# Designing a minibinder against a DM13 domain-containing protein

Target, a DM13 domain-containing protein from Flavobacteriaceae: MKTKLLYLAAFFAAFFQLTHAQCVENVSGFNNNTSVPMYNISGDVNVTVNTDNTVTLDLGDNFMTADGPDVRAYFVKSNGASDTTIKNTLITNLDTIEFGIVGDNTTSINGAKSFTISIPSGDTIEDYDKVFFYCFSFDQFWDLGTFTSFDSTNCASLSINENELLNNVSFYPNPTNNQIEISNPKQLNLDINLYNILGKKVLETNAISLRNQTINLSSLNSGVYLVEIKAEGKRITKKLVKQ

Starting binder: MTIEEVIEAMKKYIVENDKSYADVTVEVDGKKYLIPMTKHGNEVAFIVKEYDPDSPSRTKFKEIEVGELEV

In silico complex, binder last:
């Protein structure tokens, strides 16, 4: 029994090392509903930051609260507000991303559930520190929990290679005569800007979501340019020589 | 019909039909109410919300009472 558990734990750890560097924080400090104690959350609640700019909320097998018609979980930035302020704030006035519906009275709200969300471009994952349970249909507070915000001290993947999103993005030919092709294997929505050596923007193209895309440079003089490629709040800069 | 009578009828409905949840919207004495009720173990908890057009809530219902009943 113990030997099989050790092999399983080692297998999961190796799998994480091969596919994802993940960071996990426990969400605690529940029991914030003094008006309706039955709504308070019990059981395990964990937030995981994945390497692909997603966040997973995991509710454990022991997760328990009262059923409701539209109880949802939200990833929340406190922005320095107290728990008392947050719990008394309408969901539409909080800085949030919805994880999903935890309970809608079709099945028991209790027990294990998992939700994965993407963090929007330009958003700062390090500012999130709360998980908020809330009935959306009735504007009714359920409960609020807190986790230690992720940063480089507890989540090394946040400090490693800020350009990992864009490291497969390239362009050719370089040098070029009149056009380049952008290789975009992840099919990201790219913002592409070209600057001359004086730092003046001389070309802009938006929202490239194709695996390959051609950019016409016929309007540019011969010379050296800096190509800035941006997606999801990240950017890289590379030198281009137009002939 | 009183709010207390509505609450007792909702409790009876939840117990007799083995439900974990019910809600109603009712008008009593010219005032509009929303009453959610949840069963947990041997008890039900309920909230009485009154319609208030000046409420900042999206639903315009404001909590005025919370209670519990044994089943």
């Amino acid at each position: 029994m113990k030997t099989k558990l050790l092999y399983l734990a080692a297998f999961f750890a190796a799998f994480f090392q091969l596919t994802h560097a993940q960071c996990v924080e426990n969400v605690s400090g529940f029991n914030n509903n003094t008006s309706v104690p039955m709504y308070n959350i019990s059981g395990d609640v964990n937030v995981t930051v994945n390497t692909d700019n997603t966040v997973t909320l995991d509710l454990g097998d022991n997760f328990m609260t009262a059923d409701g018609p539209d109880v949802r979980a939200y990833f929340v930035k406190s922005n320095g507000a107290s728990d008392t302020t947050i719990k008394n704030t309408l969901i539409t006035n909080l800085d949030t991303i919805e994880f999903g519906i935890v309970g809608d009275n079709t099945t028991s709200i209790n027990g294990a559930k998992s939700f994965t969300i993407s963090i929007p471009s330009g958003d700062t994952i390090e500012d999130y520190d709360k998980v908020f349970f809330y009935c959306f249909s009735f504007d009714q507070f359920w409960d609020l929990g807190t986790f230690t915000s992720f940063d480089s001290t507890n989540c090394a993947s946040l400090s490693i290679n800020e350009n990992e999103l864009l490291n497969n993005v390239s362009f050719y030919p370089n040098p070029t005569n009149n056009q380049i092709e952008i290789s975009n294997p992840k099919q990201l929505n790219l913002d592409i800007n070209l600057y001359n050596i004086l730092g003046k923007k001389v070309l802009e193209t938006n929202a490239i979501s194709l695996r390959n895309q051609t950019i016409n440079l016929s309007s540019l003089n011969s010379g050296v340019y800096l190509v800035e490629i941006k997606a999801e709040g990240k950017r890289i800069t590379k030198k281009l020589v137009k002939q | 019909m009183t709010i207390e009578e509505v609450i007792e009828a909702m409790k009876k409905y939840i117990v007799e039909n083995d439900k974990s949840y019910a809600d109603v919207t009712v008008e009593v004495d010219g005032k509009k109410y929303l009453i959610p009720m949840t069963k947990h173990g041997n008890e039900v908890a309920f909230i009485v919300k009154e319609y208030d057009p000046d409420s900042p809530s999206r639903t315009k219902f404001k909590e005025i009472e919370v209670g519990e009943l044994e089943v």

All structures and binding effects here are model predictions, and experiments might show something different.

## Round 1

Q: With the starting binder as the reference, what do D23N in strand 1 and L34D in strand 2 do?

A: The modelled interaction gets much weaker, and no reliable pose emerges. Both original side chains rest against the target's Phe138, an aromatic ring that probably suits leucine better than a new carboxylate. Changes carry forward only when they improve on the reference, so these are dropped.

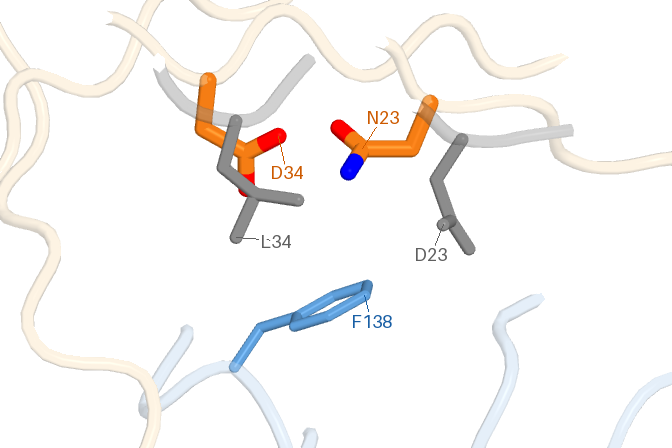
D23N and L34D overlaid on the earlier pose near the target's Phe138, with old side chains gray, new ones orange and target residues blue. The close-ups each come from a single predicted structure, whose polar contacts are dashed; a bond that most other predictions lack is treated as absent in the text.

## Round 2

Q: What follows from K49S in strand 3 and S57N in a loop?

A: The pair greatly weakens the modelled interaction, leaving the pose uncertain. In the reference, Lys49 hydrogen-bonds to the target's Gln140 and Phe138 backbone, and Ser57 to its Asp139. Serine is probably too short to replace the lysine.

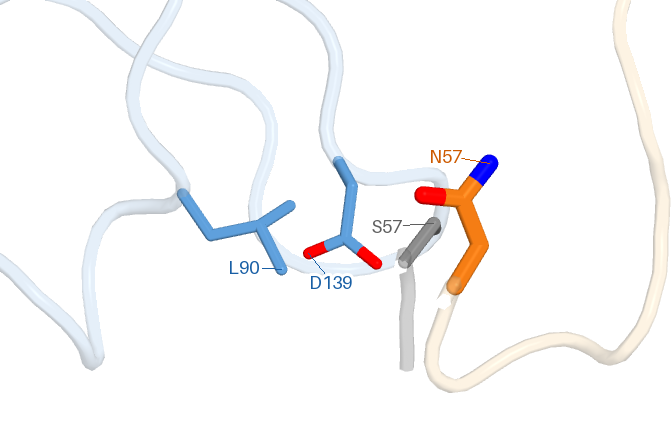
S57N beside the target's Leu90 and Asp139.

## Round 3

Q: How does the binder fare with K12E in the helix, D23E in strand 1 and V66A in strand 4?

A: Its modelled interaction is far weaker. Position 12 has no lasting contact either way. Glu23 loses the target's Phe138, and Ala66 only grazes the target's Val36, which the larger valine rested against. The binder's Tyr21 also leaves the target's Asn105.

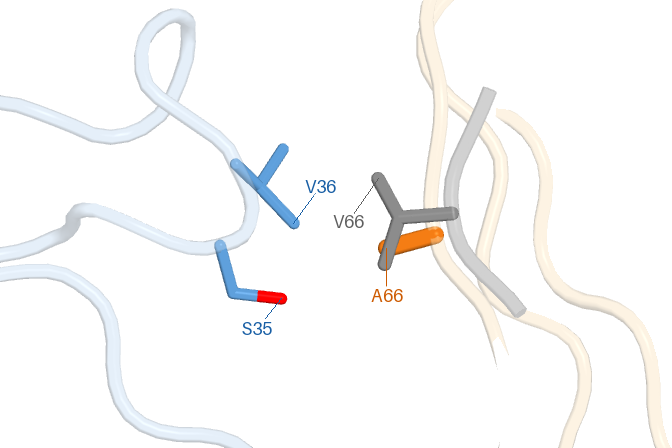
V66A near the target's Ser35 and Val36.

## Round 4

Q: What about Y21E in strand 1, with S57K and R58N in the loop?

A: The modelled interaction weakens sharply, with no dependable pose. The changes remove a ring lying across the target's Gly68, Pro69 and Asn105, along with the serine hydrogen bond and arginine salt bridge to its Asp139. Any of these losses could matter.

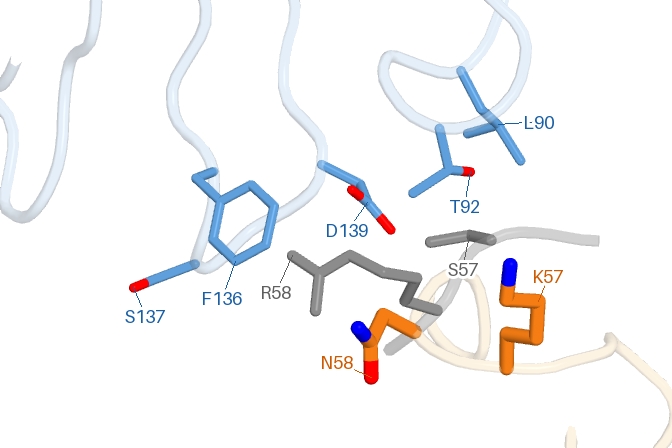
R58N and S57K overlaid on the earlier pose, near the target's Thr92, Phe136 and Asp139.

## Round 5

Q: What happens with R58P in the loop and E68I in strand 4?

A: The modelled interaction gets stronger, and this becomes the reference. Pro58 gives up arginine's salt bridge and hydrogen bonds but still touches the target's Phe136. Ile68 brushes the target's Ser35 and Pro37, where glutamate made no lasting contact. The binder's Thr38 trades a hydrogen bond to the target's Asp67 backbone for one to its Tyr39. These contacts do not clearly explain the gain.

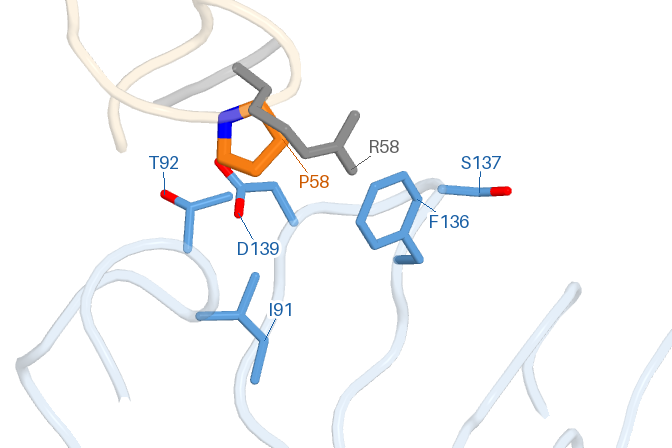
R58P near the target's Thr92, Phe136 and Asp139.

## Round 6

Q: Where do P56E in the loop and I68S in strand 4 lead?

A: To a much weaker modelled interaction. Pro56 sits against the target's Leu90, which Glu56 scarcely reaches, and Ser68 loses isoleucine's light contacts. The binder's Tyr21 also slips off the target's Asp67 and Gly68. Both replacements are more polar, which may cost nonpolar packing.

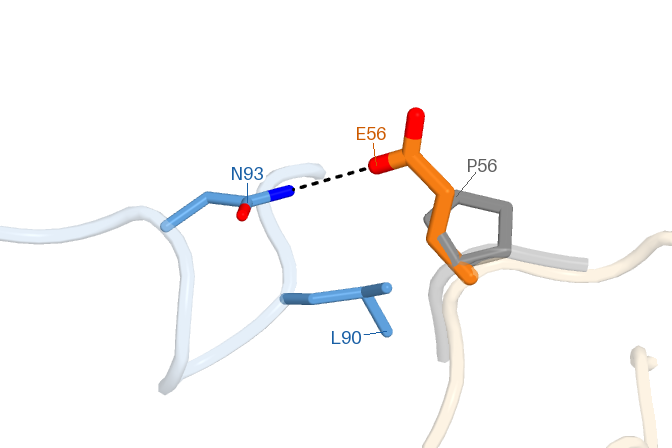
P56E beside the target's Leu90 and Asn93.

## Round 7

Q: How do P36R and H40Q, both in strand 2, compare with the reference?

A: The modelled interaction is much weaker. Arg36 keeps the target's Phe138, reaches its Pro69, and hydrogen-bonds to its Tyr39 and Asp67 backbone. Gln40 keeps the target's Met38 but loses Ala66. Burying a charge among rings may cost more than the new bonds repay.

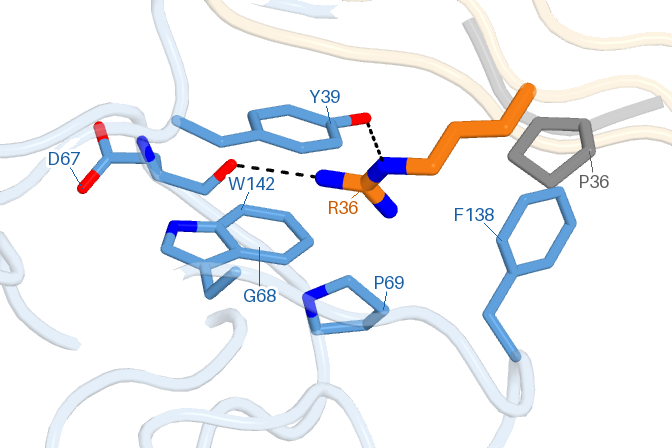
P36R among the target's Tyr39, Asp67, Pro69 and Phe138.

## Round 8

Q: What is the effect of S20A in a loop and P36I in strand 2?

A: Together they strengthen the modelled interaction and give a new reference. Ala20 forfeits serine's hydrogen bond to the target's Asp67. Ile36 meets the target's Phe138 as proline did, but its branched side chain may fit the ring better, and isoleucine generally suits strands.

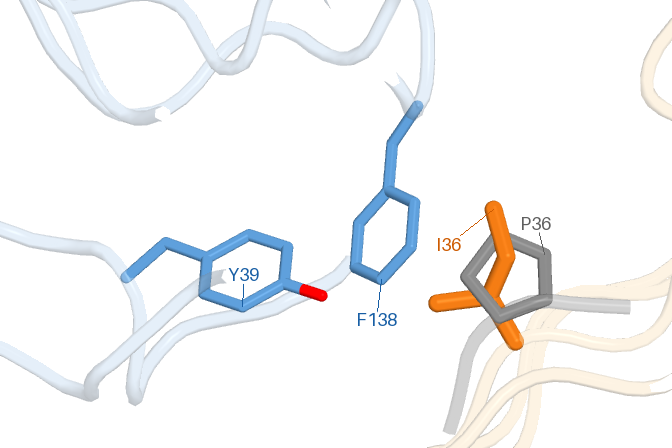
P36I beside the target's Tyr39 and Phe138.

## Round 9

Q: What comes of E43L in strand 3 and E63H in strand 4?

A: A far weaker modelled interaction. Position 43 only skims the target's Met38 with either side chain, while His63 loses a faint contact with the target's Gln140. Such small shifts do not explain the drop.

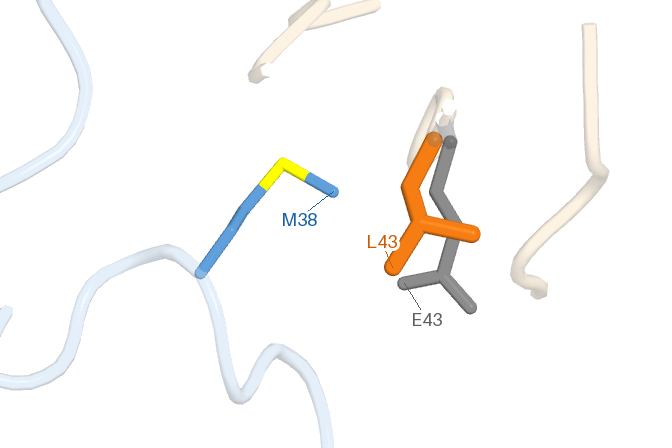
E43L near the target's Met38.

## Round 10

Q: And T38N in strand 2 with P56R in the loop?

A: The modelled interaction weakens greatly. Asn38 keeps the hydrogen bond to the target's Tyr39 and adds one to its Asp67 backbone, but loses its Met38. Arg56 hardly touches the target's Leu90. Nonpolar contact may be worth more here than the added bond.

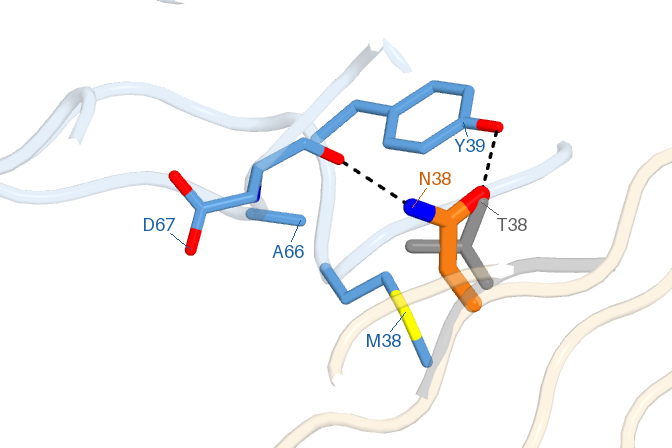
T38N among the target's Met38, Tyr39, Ala66 and Asp67.

## Round 11

Q: What results from I36P in strand 2 and E43I in strand 3?

A: The modelled interaction becomes much weaker, and the binder cannot be placed reliably. Ile36 is no longer there to meet the target's Phe138, and Glu43, at the edge of its Met38, turns nonpolar. Earlier references tolerated Pro36, so proline alone is an unlikely explanation.

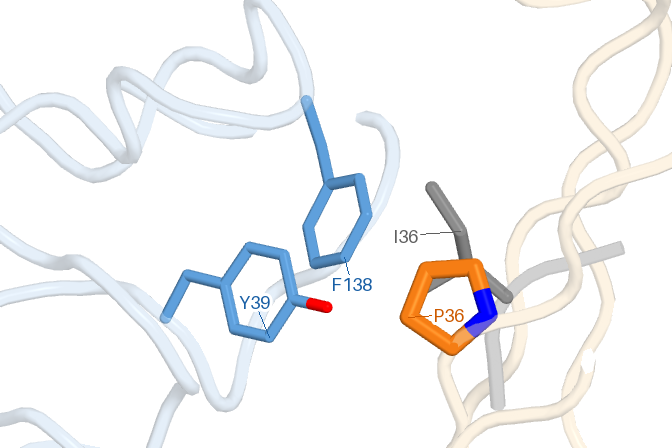
I36P near the target's Tyr39 and Phe138.

## Round 12

Q: What if I36P is paired with P58R in the loop?

A: The modelled interaction stays about the same, so the reference stands. Pro36 still touches the target's Phe138. Arg58 hydrogen-bonds to the target's Tyr134 and Phe136 backbone, and the binder's Thr59 replaces Ser57 in bonding to the target's Asp139. Gains and losses may cancel.

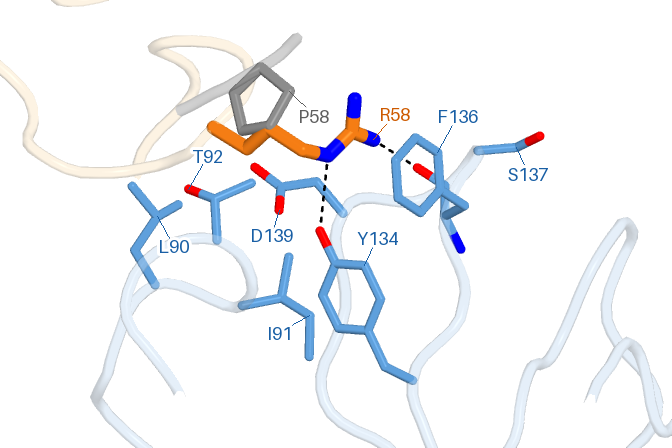
P58R near the target's Tyr134, Phe136 and Asp139.

## Round 13

Q: How does I36P do alongside K32E, also in strand 2?

A: This pairing makes the modelled interaction far weaker. Pro36 now loses the target's Phe138, while position 32 has no lasting contact before or after. The charge reversal might act indirectly, since the target carries a net negative charge.

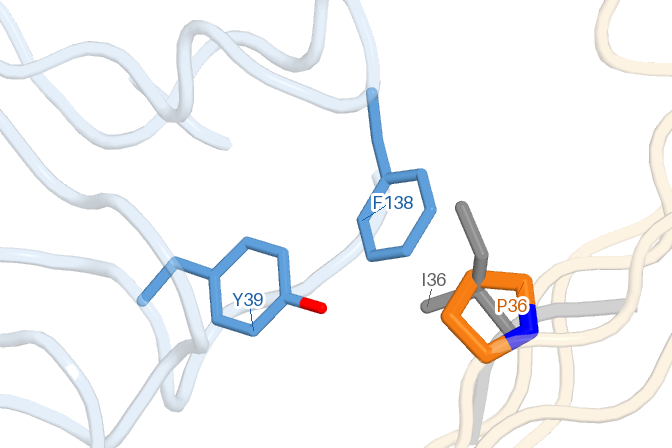
I36P with the target's Tyr39 and Phe138.

## Round 14

Q: What do H40V in strand 2 and P56M in the loop bring?

A: The modelled interaction gets weaker. Val40 keeps histidine's contacts with the target's Met38 and Ala66, but Met56 only brushes its Leu90. Methionine is nonpolar too, so proline's rigid shape may be what counts, though the smaller residue at 40 could contribute.

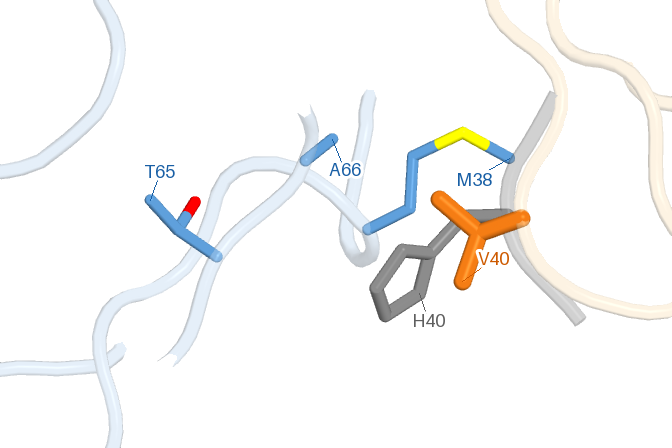
H40V beside the target's Met38, Thr65 and Ala66.

## Round 15

Q: What happens with A20N in a loop, I47P in strand 3 and I68L in strand 4?

A: The modelled interaction ends up much weaker. Ile47 nestles among the target's Val36, Tyr39 and Gln140, whereas Pro47 keeps only Val36 and may distort the strand. Asn20 and Leu68 remain marginal contacts, making position 47 the likeliest cause.

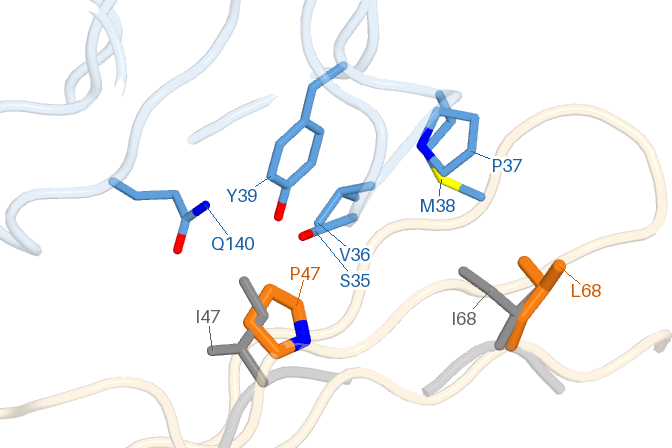
I47P and I68L near the target's Val36, Met38, Tyr39 and Gln140.

## Round 16

Q: How do L34Y and H40Y in strand 2 combine with P58R in the loop?

A: They make the modelled interaction stronger, and all become part of the reference. Tyr34 reaches the target's Phe138, which Leu34 no longer held. Tyr40 adds the target's Thr65 to Met38 and Ala66. Arg58 hydrogen-bonds to the target's Tyr134 and Phe136 backbone and forms a salt bridge with its Asp139. The binder's Thr59 also engages that aspartate, while Pro56 and Ser57 lose their contacts. The larger rings plausibly cover more surface, but no change is tested alone.

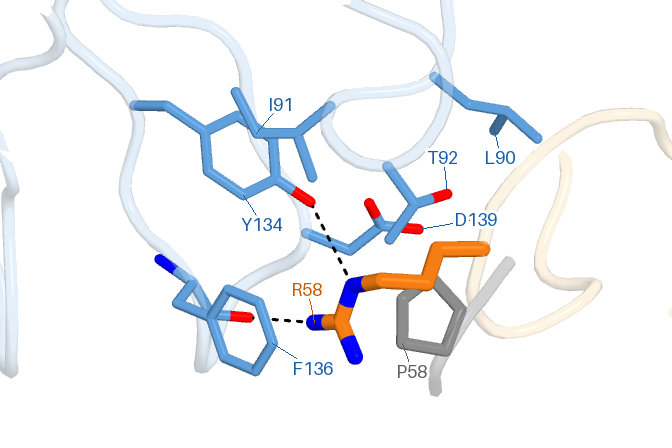
P58R with the target's Tyr134, Phe136 and Asp139.

## Round 17

Q: What follows from Y21V in strand 1, T59D in the loop and E63H in strand 4?

A: The modelled interaction is far weaker, with no trustworthy pose. Valine probably cannot span the target's Asp67, Gly68, Pro69 and Phe138 as Tyr21 does. Asp59 may repel the target's Asp139, to which threonine hydrogen-bonds. Glu63 makes only glancing contacts in the reference.

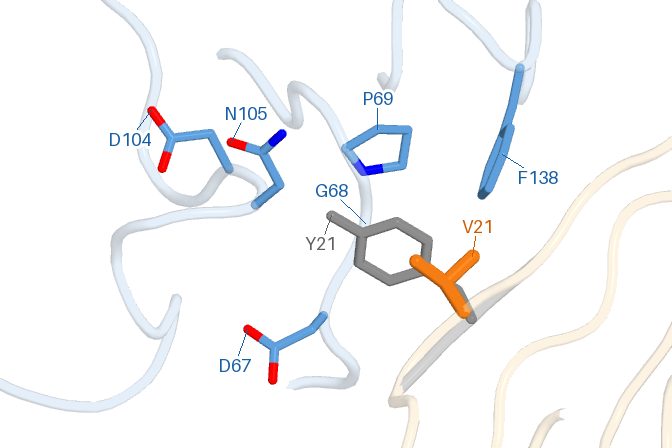
Y21V overlaid on the earlier pose, near the target's Asp67, Gly68, Pro69 and Phe138.

## The final design and what the target wants

The best design comes from round 16. It carries S20A, L34Y, P36I, H40Y and E68I, and its modelled interaction is much stronger than the starting binder's, with a confidently predicted interface.

Final binder: MTIEEVIEAMKKYIVENDKAYADVTVEVDGKKYYIIMTKYGNEVAFIVKEYDPDSPSRTKFKEIEVGILEV

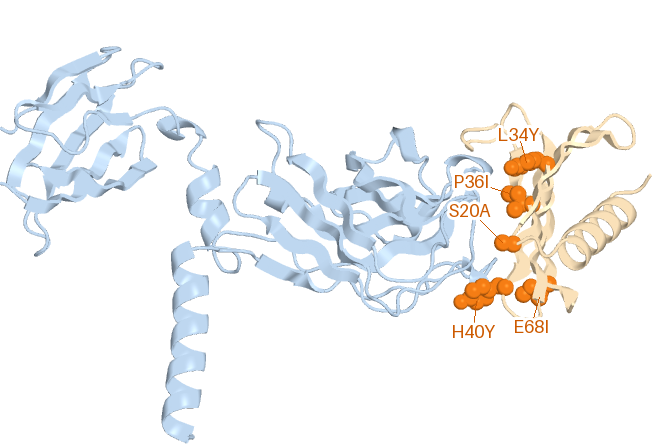
The final complex, with the target pale blue, the binder pale orange and side chains that differ from the start as orange spheres.

The predictions favor aromatic and nonpolar cover over two patches. The binder's Tyr21, Tyr34 and Ile36, joined by Asp23, surround the target's Phe138. The binder's Thr38, Tyr40, Ala45 and Ile47 cover the target's stretch from Val36 to Tyr39, with the binder's Val66 alongside.

They also favor polar partners around the target's Asp139 and Gln140: a long lysine at binder position 49, a hydroxyl at 59, and arginine at 58, although proline there also features in improved designs.

They disfavor charge at binder positions 34 and 36, acid at 59, smaller side chains at 21, 49 and 66, proline at 47, and replacing Pro56. Extra hydrogen bonds do not guarantee stronger predicted binding. Because every round combines changes, these preferences for individual positions remain inferences.